# Refining a minibinder against a transketolase C-terminal domain

The starting design was a 63-residue minibinder modelled against a transketolase C-terminal domain-containing protein from a Treponema endosymbiont of Eucomonympha sp.

Target sequence: MYHESHPFSVGKSIEIKPCRDIAIFSMGSILPEVVSAALKLQERHINARVINVHTLKPIDKEAVIKAASETRILFSVEEHTVFGGLGGIIAEILAETGAGVKLKRIGLPDSFAAGYGSVQDVRRMNCLDSDSIFTVIYKSIEGEI

Starting binder: HDSSSESLRELVRRLIEAAEEHGFYLELSEELSEDEYSQIFIALMAFLKKRGYEEELEAILSQ

Structure prediction before any mutation:
């Protein structure tokens, strides 16, 4: 077997990380709000991977499967209803692969998006600003611990 | 000398590396628009300044 190298074993056996790694898939121009939310999670000692998805067809299935194997909770964030978008495709991948990871989808409700005004105002009204994204993620993590 | 768009992308990459040293991980699957890079730059700058890494930021920005 290929276990003669001590760096991997020592790193994993000595460095105990009390914080959980999470993965957040983000698509579209919402990415900066997601990055800001993830940095706020880091201030609370929650390590977050932010993965930008550029295309849904084809989606990078390997990135989804890898994230599912490395974390306990996946998140998706999109300025779209969660039906039929990024969150929907990730859910299909997880179901087809049988991954035992939880997915929390963050997006617009199935109704019309609320509000007028600046992009930031519309995002705030639909709970897609960085503070709202942080809050949903943080509460989801607290429910799992 | 690099174009402004390539310089911004390089600065963002350096900021991501600095943030990784402080426990934040950002994985970008495709190139972003200039506006997206600018907004990510602002968020990373604010994070690193708030955590007291201003000297590291100044070193990154001076290159």
């Amino acid at each position: 077997m290929y276990h003669e190298s001590h760096p991997f074993s020592v790193g994993k056996s000595i460095e105990i990380k009390p914080c959980r790694d999470i993965a957040i898939f983000s698509m579209g121009s919402i990415l900066p709000e997601v990055v800001s939310a993830a940095l706020k999670l880091q201030e609370r000692h929650i390590n977050a991977r932010v993965i930008n998805v550029h295309t849904l067809k084809p989606i990078d299935k390997e990135a989804v499967i890898k994230a599912a194997s490395e974390t306990r909770i996946l998140f998706s964030v999109e300025e779209h209803t969660v039906f039929g978008g990024l969150g929907g495709i990730i859910a299909e991948i997880l179901a087809e692969t049988g991954a035992g990871v939880k997915l929390k989808r963050i997006g617009l409700p199935d109704s019309f998006a609320a509000g007028y005004g600046s992009v930031q105002d519309v995002r705030r009204m639909n709970c897609l600003d960085s503070d709202s994204i942080f809050t949903v993620i943080y509460k989801s993590i607290e429910g799992e611990i | 000398h690099d174009s402004s768009s390539e310089s911004l992308r390089e600065l963002v990459r350096r900021l991501i590396e600095a943030a990784e040293e402080h426990g934040f991980y950002l994985e970008l699957s495709e190139e972003l628009s200039e506006d997206e890079y600018s907004q990510i730059f602002i968020a990373l700058m604010a994070f690193l300044k708030k955590r007291g890494y201003e000297e590291e930021l100044e070193a990154i920005l001076s290159q």

The binder's short strand, Y25 to E27, paired with a target strand through backbone hydrogen bonds to V50 and N52. Binder F24, L26 and the second helix covered a neighbouring, largely hydrophobic surface formed by target L31, P32, V35, A38 and L39. At the edge, binder K50 made a salt bridge with target E43.

All structures were predicted, and every effect on binding was judged from those models rather than measured. Each mutant was compared with the parent sequence, meaning the best design up to that point.

## E31D

E31D shortened an acidic loop residue that only grazed target H54. Predicted affinity fell, and the parent sequence was kept. The mutant could not be placed reliably on the target, a result that so faint a contact does not explain.

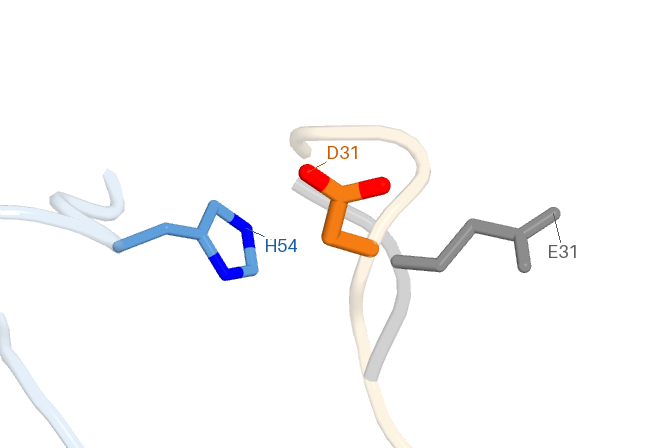
E31D beside target H54, with the old side chain in gray, the new one in orange and target residues in blue. Dashes in these pictures mark polar contacts in a single prediction; the discussion ignores those that don't recur across predictions.

## I42E

I42, in the second helix, had no consistent contact with the target. With I42E the modelled interaction got weaker, and the substitution was dropped. No dependable binding mode emerged, perhaps because a charge disturbed the binder's own packing.

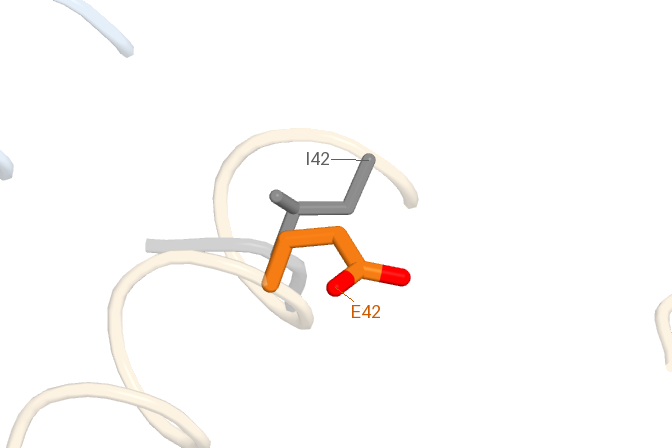
I42E, with no target residue near enough to draw.

## S29V

Binder S29 hydrogen-bonded to the backbone of target N52. The S29V mutant was predicted to bind worse and was set aside. Its placement was uncertain. Valine has no hydroxyl, so it probably removed a polar anchor just beyond the paired strand.

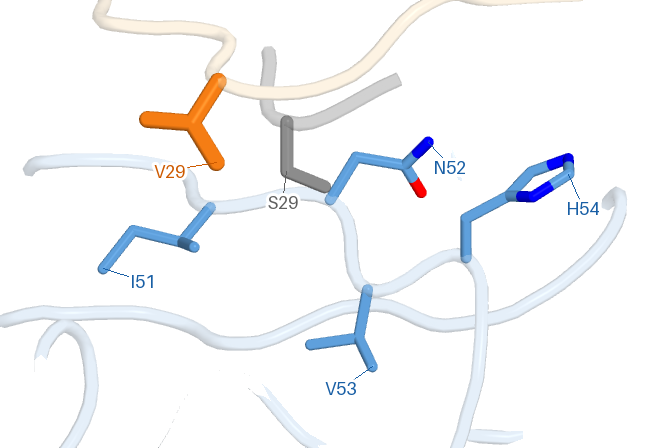
S29V near target I51, N52, V53 and H54.

## E27I

E27 joined the strand pairing through backbone bonds to target V50 and N52. E27I improved the modelled interface and became the parent sequence.

Isoleucine kept those bonds and added packing against target R49 and I51, while binder S29 and E30 gained hydrogen bonds to target H54. Being branched at the beta carbon, isoleucine favors strands, so it probably steadied the pairing as well as covering nonpolar surface.

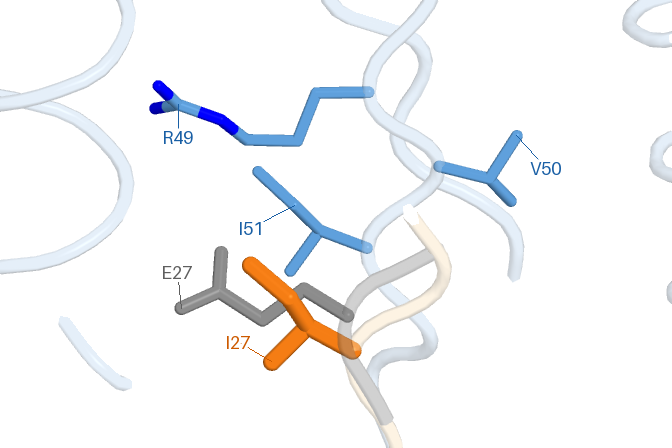
E27I alongside target R49, V50 and I51.

## F47E

F47 rested on target L39 and Q42 from the second helix. Predicted affinity fell sharply with F47E, which was discarded. The model found no convincing complex, plausibly because a charge had replaced a ring covering leucine, close to the acidic target E43.

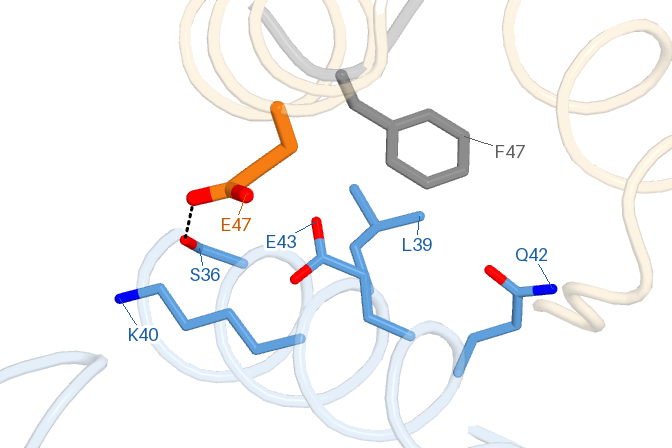
F47E near target S36, L39, K40, Q42 and E43.

## Y25F

Y25 made backbone bonds to target A48 and V50 and lay against target R49. Y25F, which removed only the hydroxyl, was predicted to bind much worse and was not kept. The binding mode became unreliable, suggesting that a polar tip mattered near target R20 and R49.

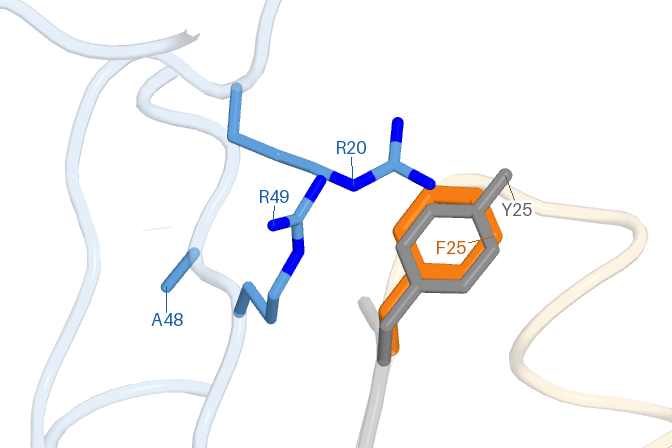
Y25F laid onto the parent's pose, with target R20, A48 and R49.

## L32W

Binder L32, in a loop, leaned on target L31. The modelled interface deteriorated greatly with L32W, so leucine stayed. The mutant had no well-defined position on the target, and the bulky indole may simply not have fitted.

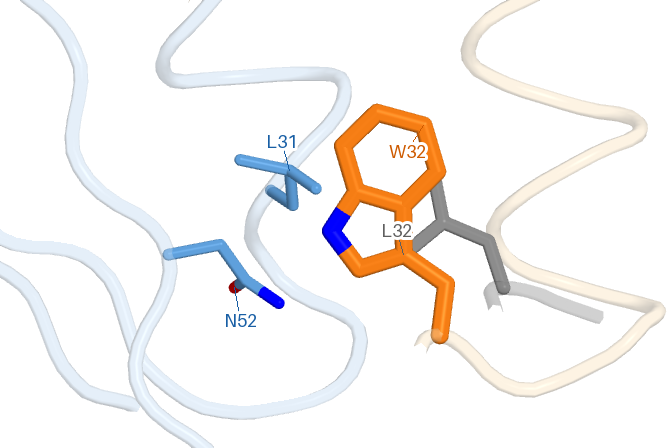
L32W beside target L31 and N52.

## G23V, I27V and Q39P

G23 made a backbone bond to target A48, I27 paired with the target strand and touched its R49 and I51, and Q39 lay on target P32. Together, G23V, I27V and Q39P made the modelled interaction far weaker, and none was retained.

No trustworthy complex remained. Valine could have strained the glycine loop or covered less at position 27, and proline could have disrupted the helix, but these effects could not be separated.

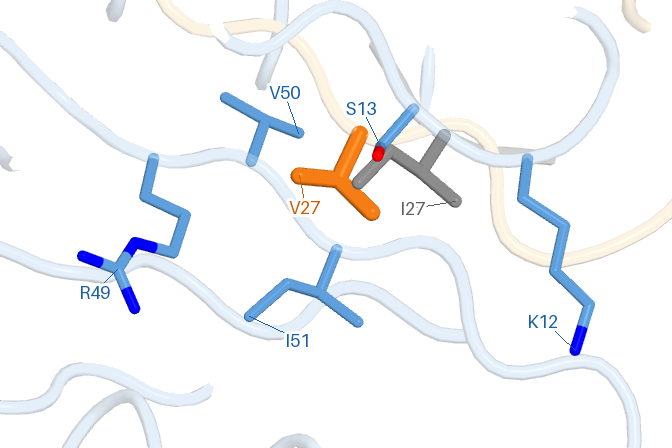
I27V with target K12, S13, R49, V50 and I51.

## Y25E, E30G and R51Q

This mutant combined Y25E, at the tyrosine lying on target R49, with E30G, at a hydrogen-bond partner of target H54, and R51Q, at a residue brushing target Q42 and E43. Predicted affinity rose, and all three entered the parent sequence.

E25 kept the strand bonds and formed salt bridges with target R20 and R49. G30 and Q51 made only faint contacts, while binder S29 gained a backbone bond to target N52. Charge pairing was a plausible source of the gain and fitted the poor showing of nonpolar phenylalanine at position 25, although Y25E was never tested alone.

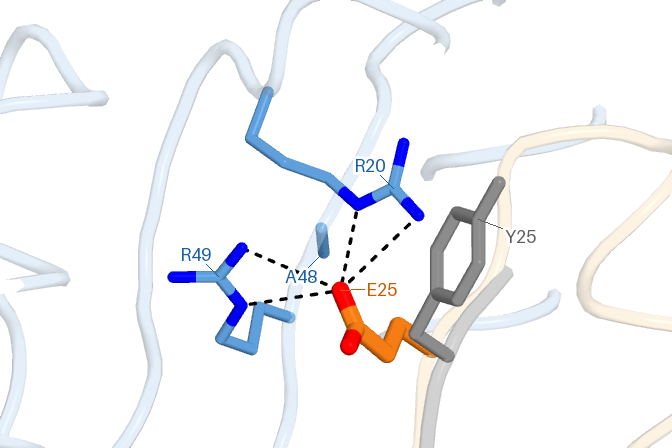
Y25E with target R20, A48 and R49.

## E20R

E20R reversed the charge of a first-helix residue that had no lasting target contact. The mutant was predicted to bind better and was carried forward. The arginine made no steady contact either, but binder F24 now reached target Q42. Any benefit was probably indirect, and the contacts did not reveal its cause.

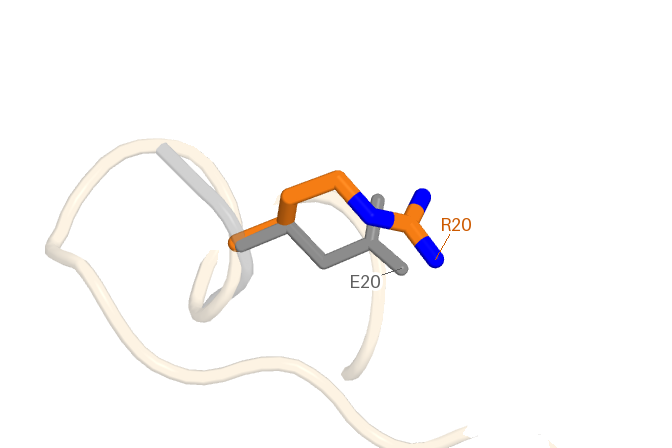
E20R, with no target residue within drawing range.

## I40Q, A43V and F47Y

I40Q, A43V and F47Y altered one face of the second helix. I40 had covered target L31, P32 and V35, A43 had skimmed target S36 and L39, and F47 had lain across target L39, Q42 and E43. Predicted affinity dropped steeply, and the parent sequence stood.

The mutant could not be docked with confidence. Added polarity or crowding on this greasy face may have been responsible, with no single substitution identifiable as the cause.

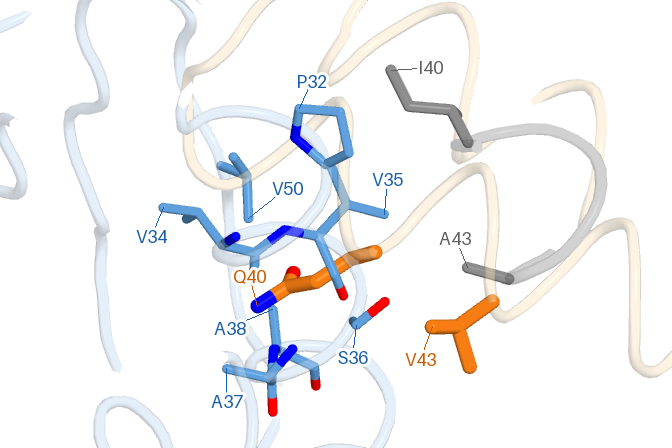
I40Q and A43V laid onto the parent's pose, with target P32, V35, S36, A38 and V50 among the residues drawn.

## L26V

L26 reached from the binder strand to target V35 and V50. With L26V the modelled interaction got much weaker, and the mutant was rejected. Valine still touched target V50 but lost V35, and binder F24 lost target Q42. The shorter side chain apparently could not span the gap between the target's strand and helix.

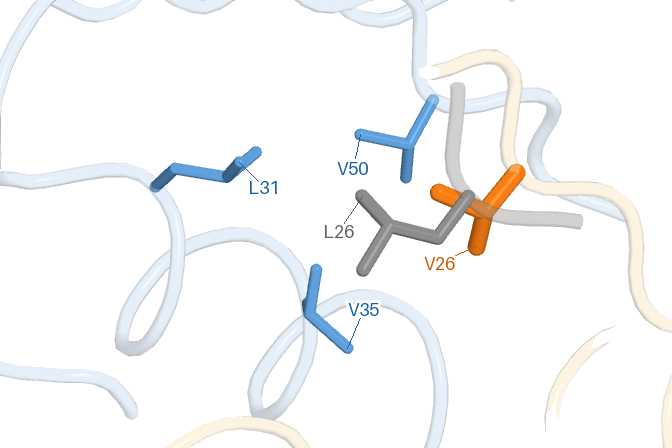
L26V facing target L31, V35 and V50.

## H22L, E36M and K50R

H22 made a backbone hydrogen bond to target Q42, E36 lay against target S29 and P32, and K50 paired with target E43. With H22L, E36M and K50R the modelled interface improved, giving a new parent sequence.

L22 kept the backbone bond and R50 kept the salt bridge, while M36 added target L31 to its contacts. Methionine probably suited this nonpolar patch better than glutamate, though the gain could be credited only to the trio.

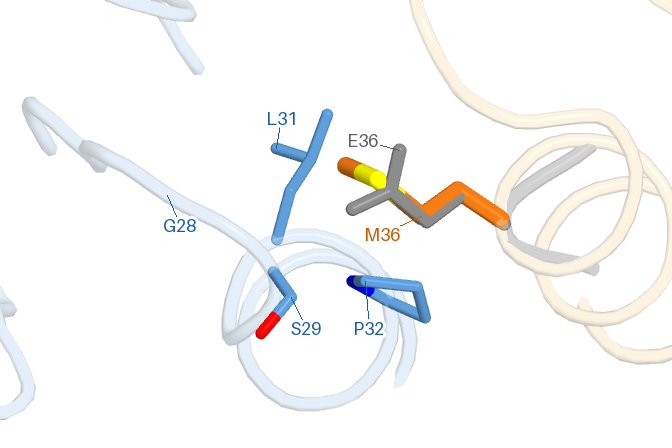
E36M against target G28, S29, L31 and P32.

## L26I, L44Q and Q51V

L26I changed the leucine bridging target V35 and V50, L44Q changed one resting on target L39, and Q51V changed a residue that scarcely met target E43. The combination was predicted to bind far worse and was abandoned. No reliable arrangement was found, possibly because two hydrophobic contacts were disturbed at once.

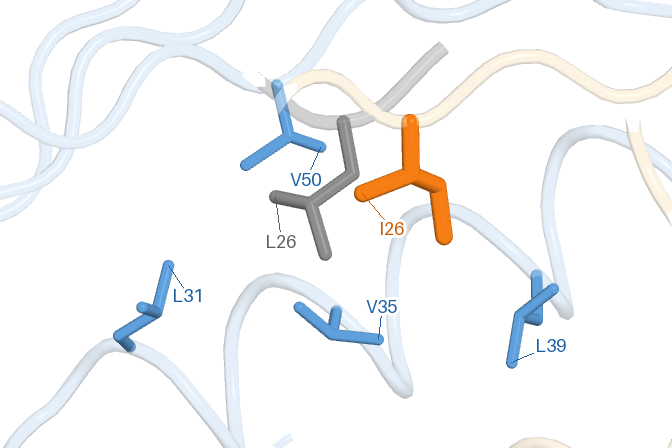
L26I with target L31, V35, L39 and V50.

## L11A, Y37W and Q39E

L11 and Y37 had no regular target contact, whereas Q39 sat on target P32. L11A, Y37W and Q39E together caused a large fall in predicted affinity and were not adopted. The complex became uncertain. Altered packing within the binder or a new charge beside target P32 might have contributed.

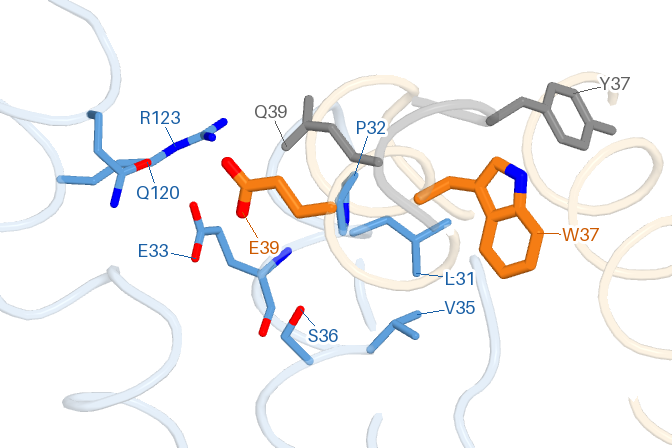
Q39E and Y37W laid onto the parent's pose, with target L31, P32, E33, V35, S36, Q120 and R123.

## G23A, F24Y and R50Y

G23 lightly touched target Q42, N47 and A48, F24 nestled among target A38, L39, Q42 and V50, and R50 paired with target E43. Under G23A, F24Y and R50Y the modelled interface deteriorated severely, leaving the parent sequence in place.

The model gave no credible placement. A stiffer loop, a hydroxyl in a mostly nonpolar pocket and the removal of a salt bridge were all possible causes.

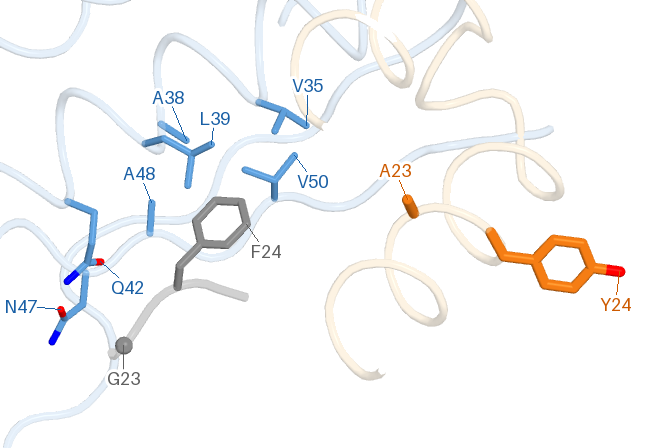
F24Y and G23A laid onto the parent's pose, with target V35, A38, L39, Q42, N47, A48 and V50.

## L26I

Here L26I was made alone, at the leucine touching target V35 and V50. Predicted affinity fell, less severely than when L44Q and Q51V accompanied it, and leucine was retained.

Like valine, isoleucine kept target V50 but lost V35, and binder F24 again lost target Q42. Since isoleucine matches leucine in size, shape was the likely issue: branching at the beta carbon seemed to limit the reach.

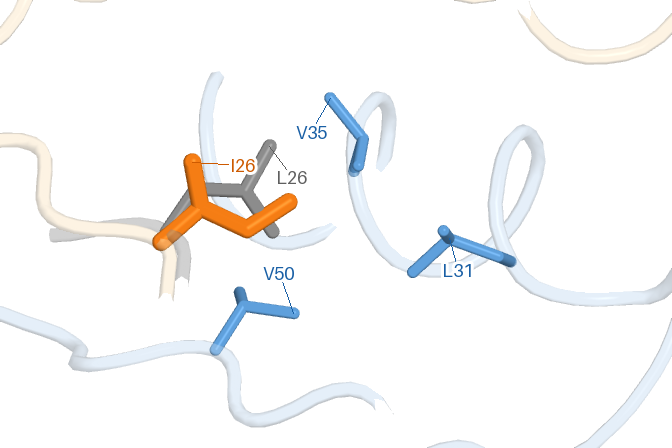
L26I facing target L31, V35 and V50.

## The resulting design

The best design carried E20R, H22L, Y25E, E27I, E30G, E36M, K50R and R51Q. It had a confidently modelled interface and was predicted to bind far better than the starting design, even though binder R20 lay near the like-charged target R20.

Final binder: HDSSSESLRELVRRLIEAARELGFELILSGELSEDMYSQIFIALMAFLKRQGYEEELEAILSQ

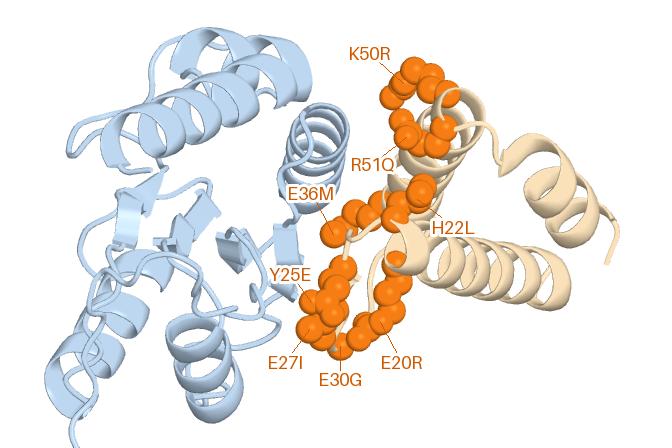
The final complex, with the target in pale blue, the binder in pale orange and the substituted side chains as orange spheres.

## What this target wants from a binder

The predictions favor a binder strand paired with target A48, V50 and N52, with different chemistry at each position. Binder position 25 suits a polar tip, with glutamate able to engage target R20 and R49. Position 26 needs leucine's reach to target V35, and position 27 suits isoleucine over target R49 and I51. Just beyond, serine at 29 supplies hydrogen bonding to the target backbone.

The modelled interface also favors hydrophobic cover from target L31 to L39, provided by binder F24, L32, M36, I40, L44 and F47, with a basic residue at 50 facing target E43. The evidence for 24, 36, 40, 44 and 50 came only from contacts and combined substitutions.

The predictions argue against valine or isoleucine at binder position 26, phenylalanine at 25, valine at 29, tryptophan at 32 and glutamate at 47. They also counsel care at positions with little or no target contact, since E31D and I42E each lowered predicted affinity.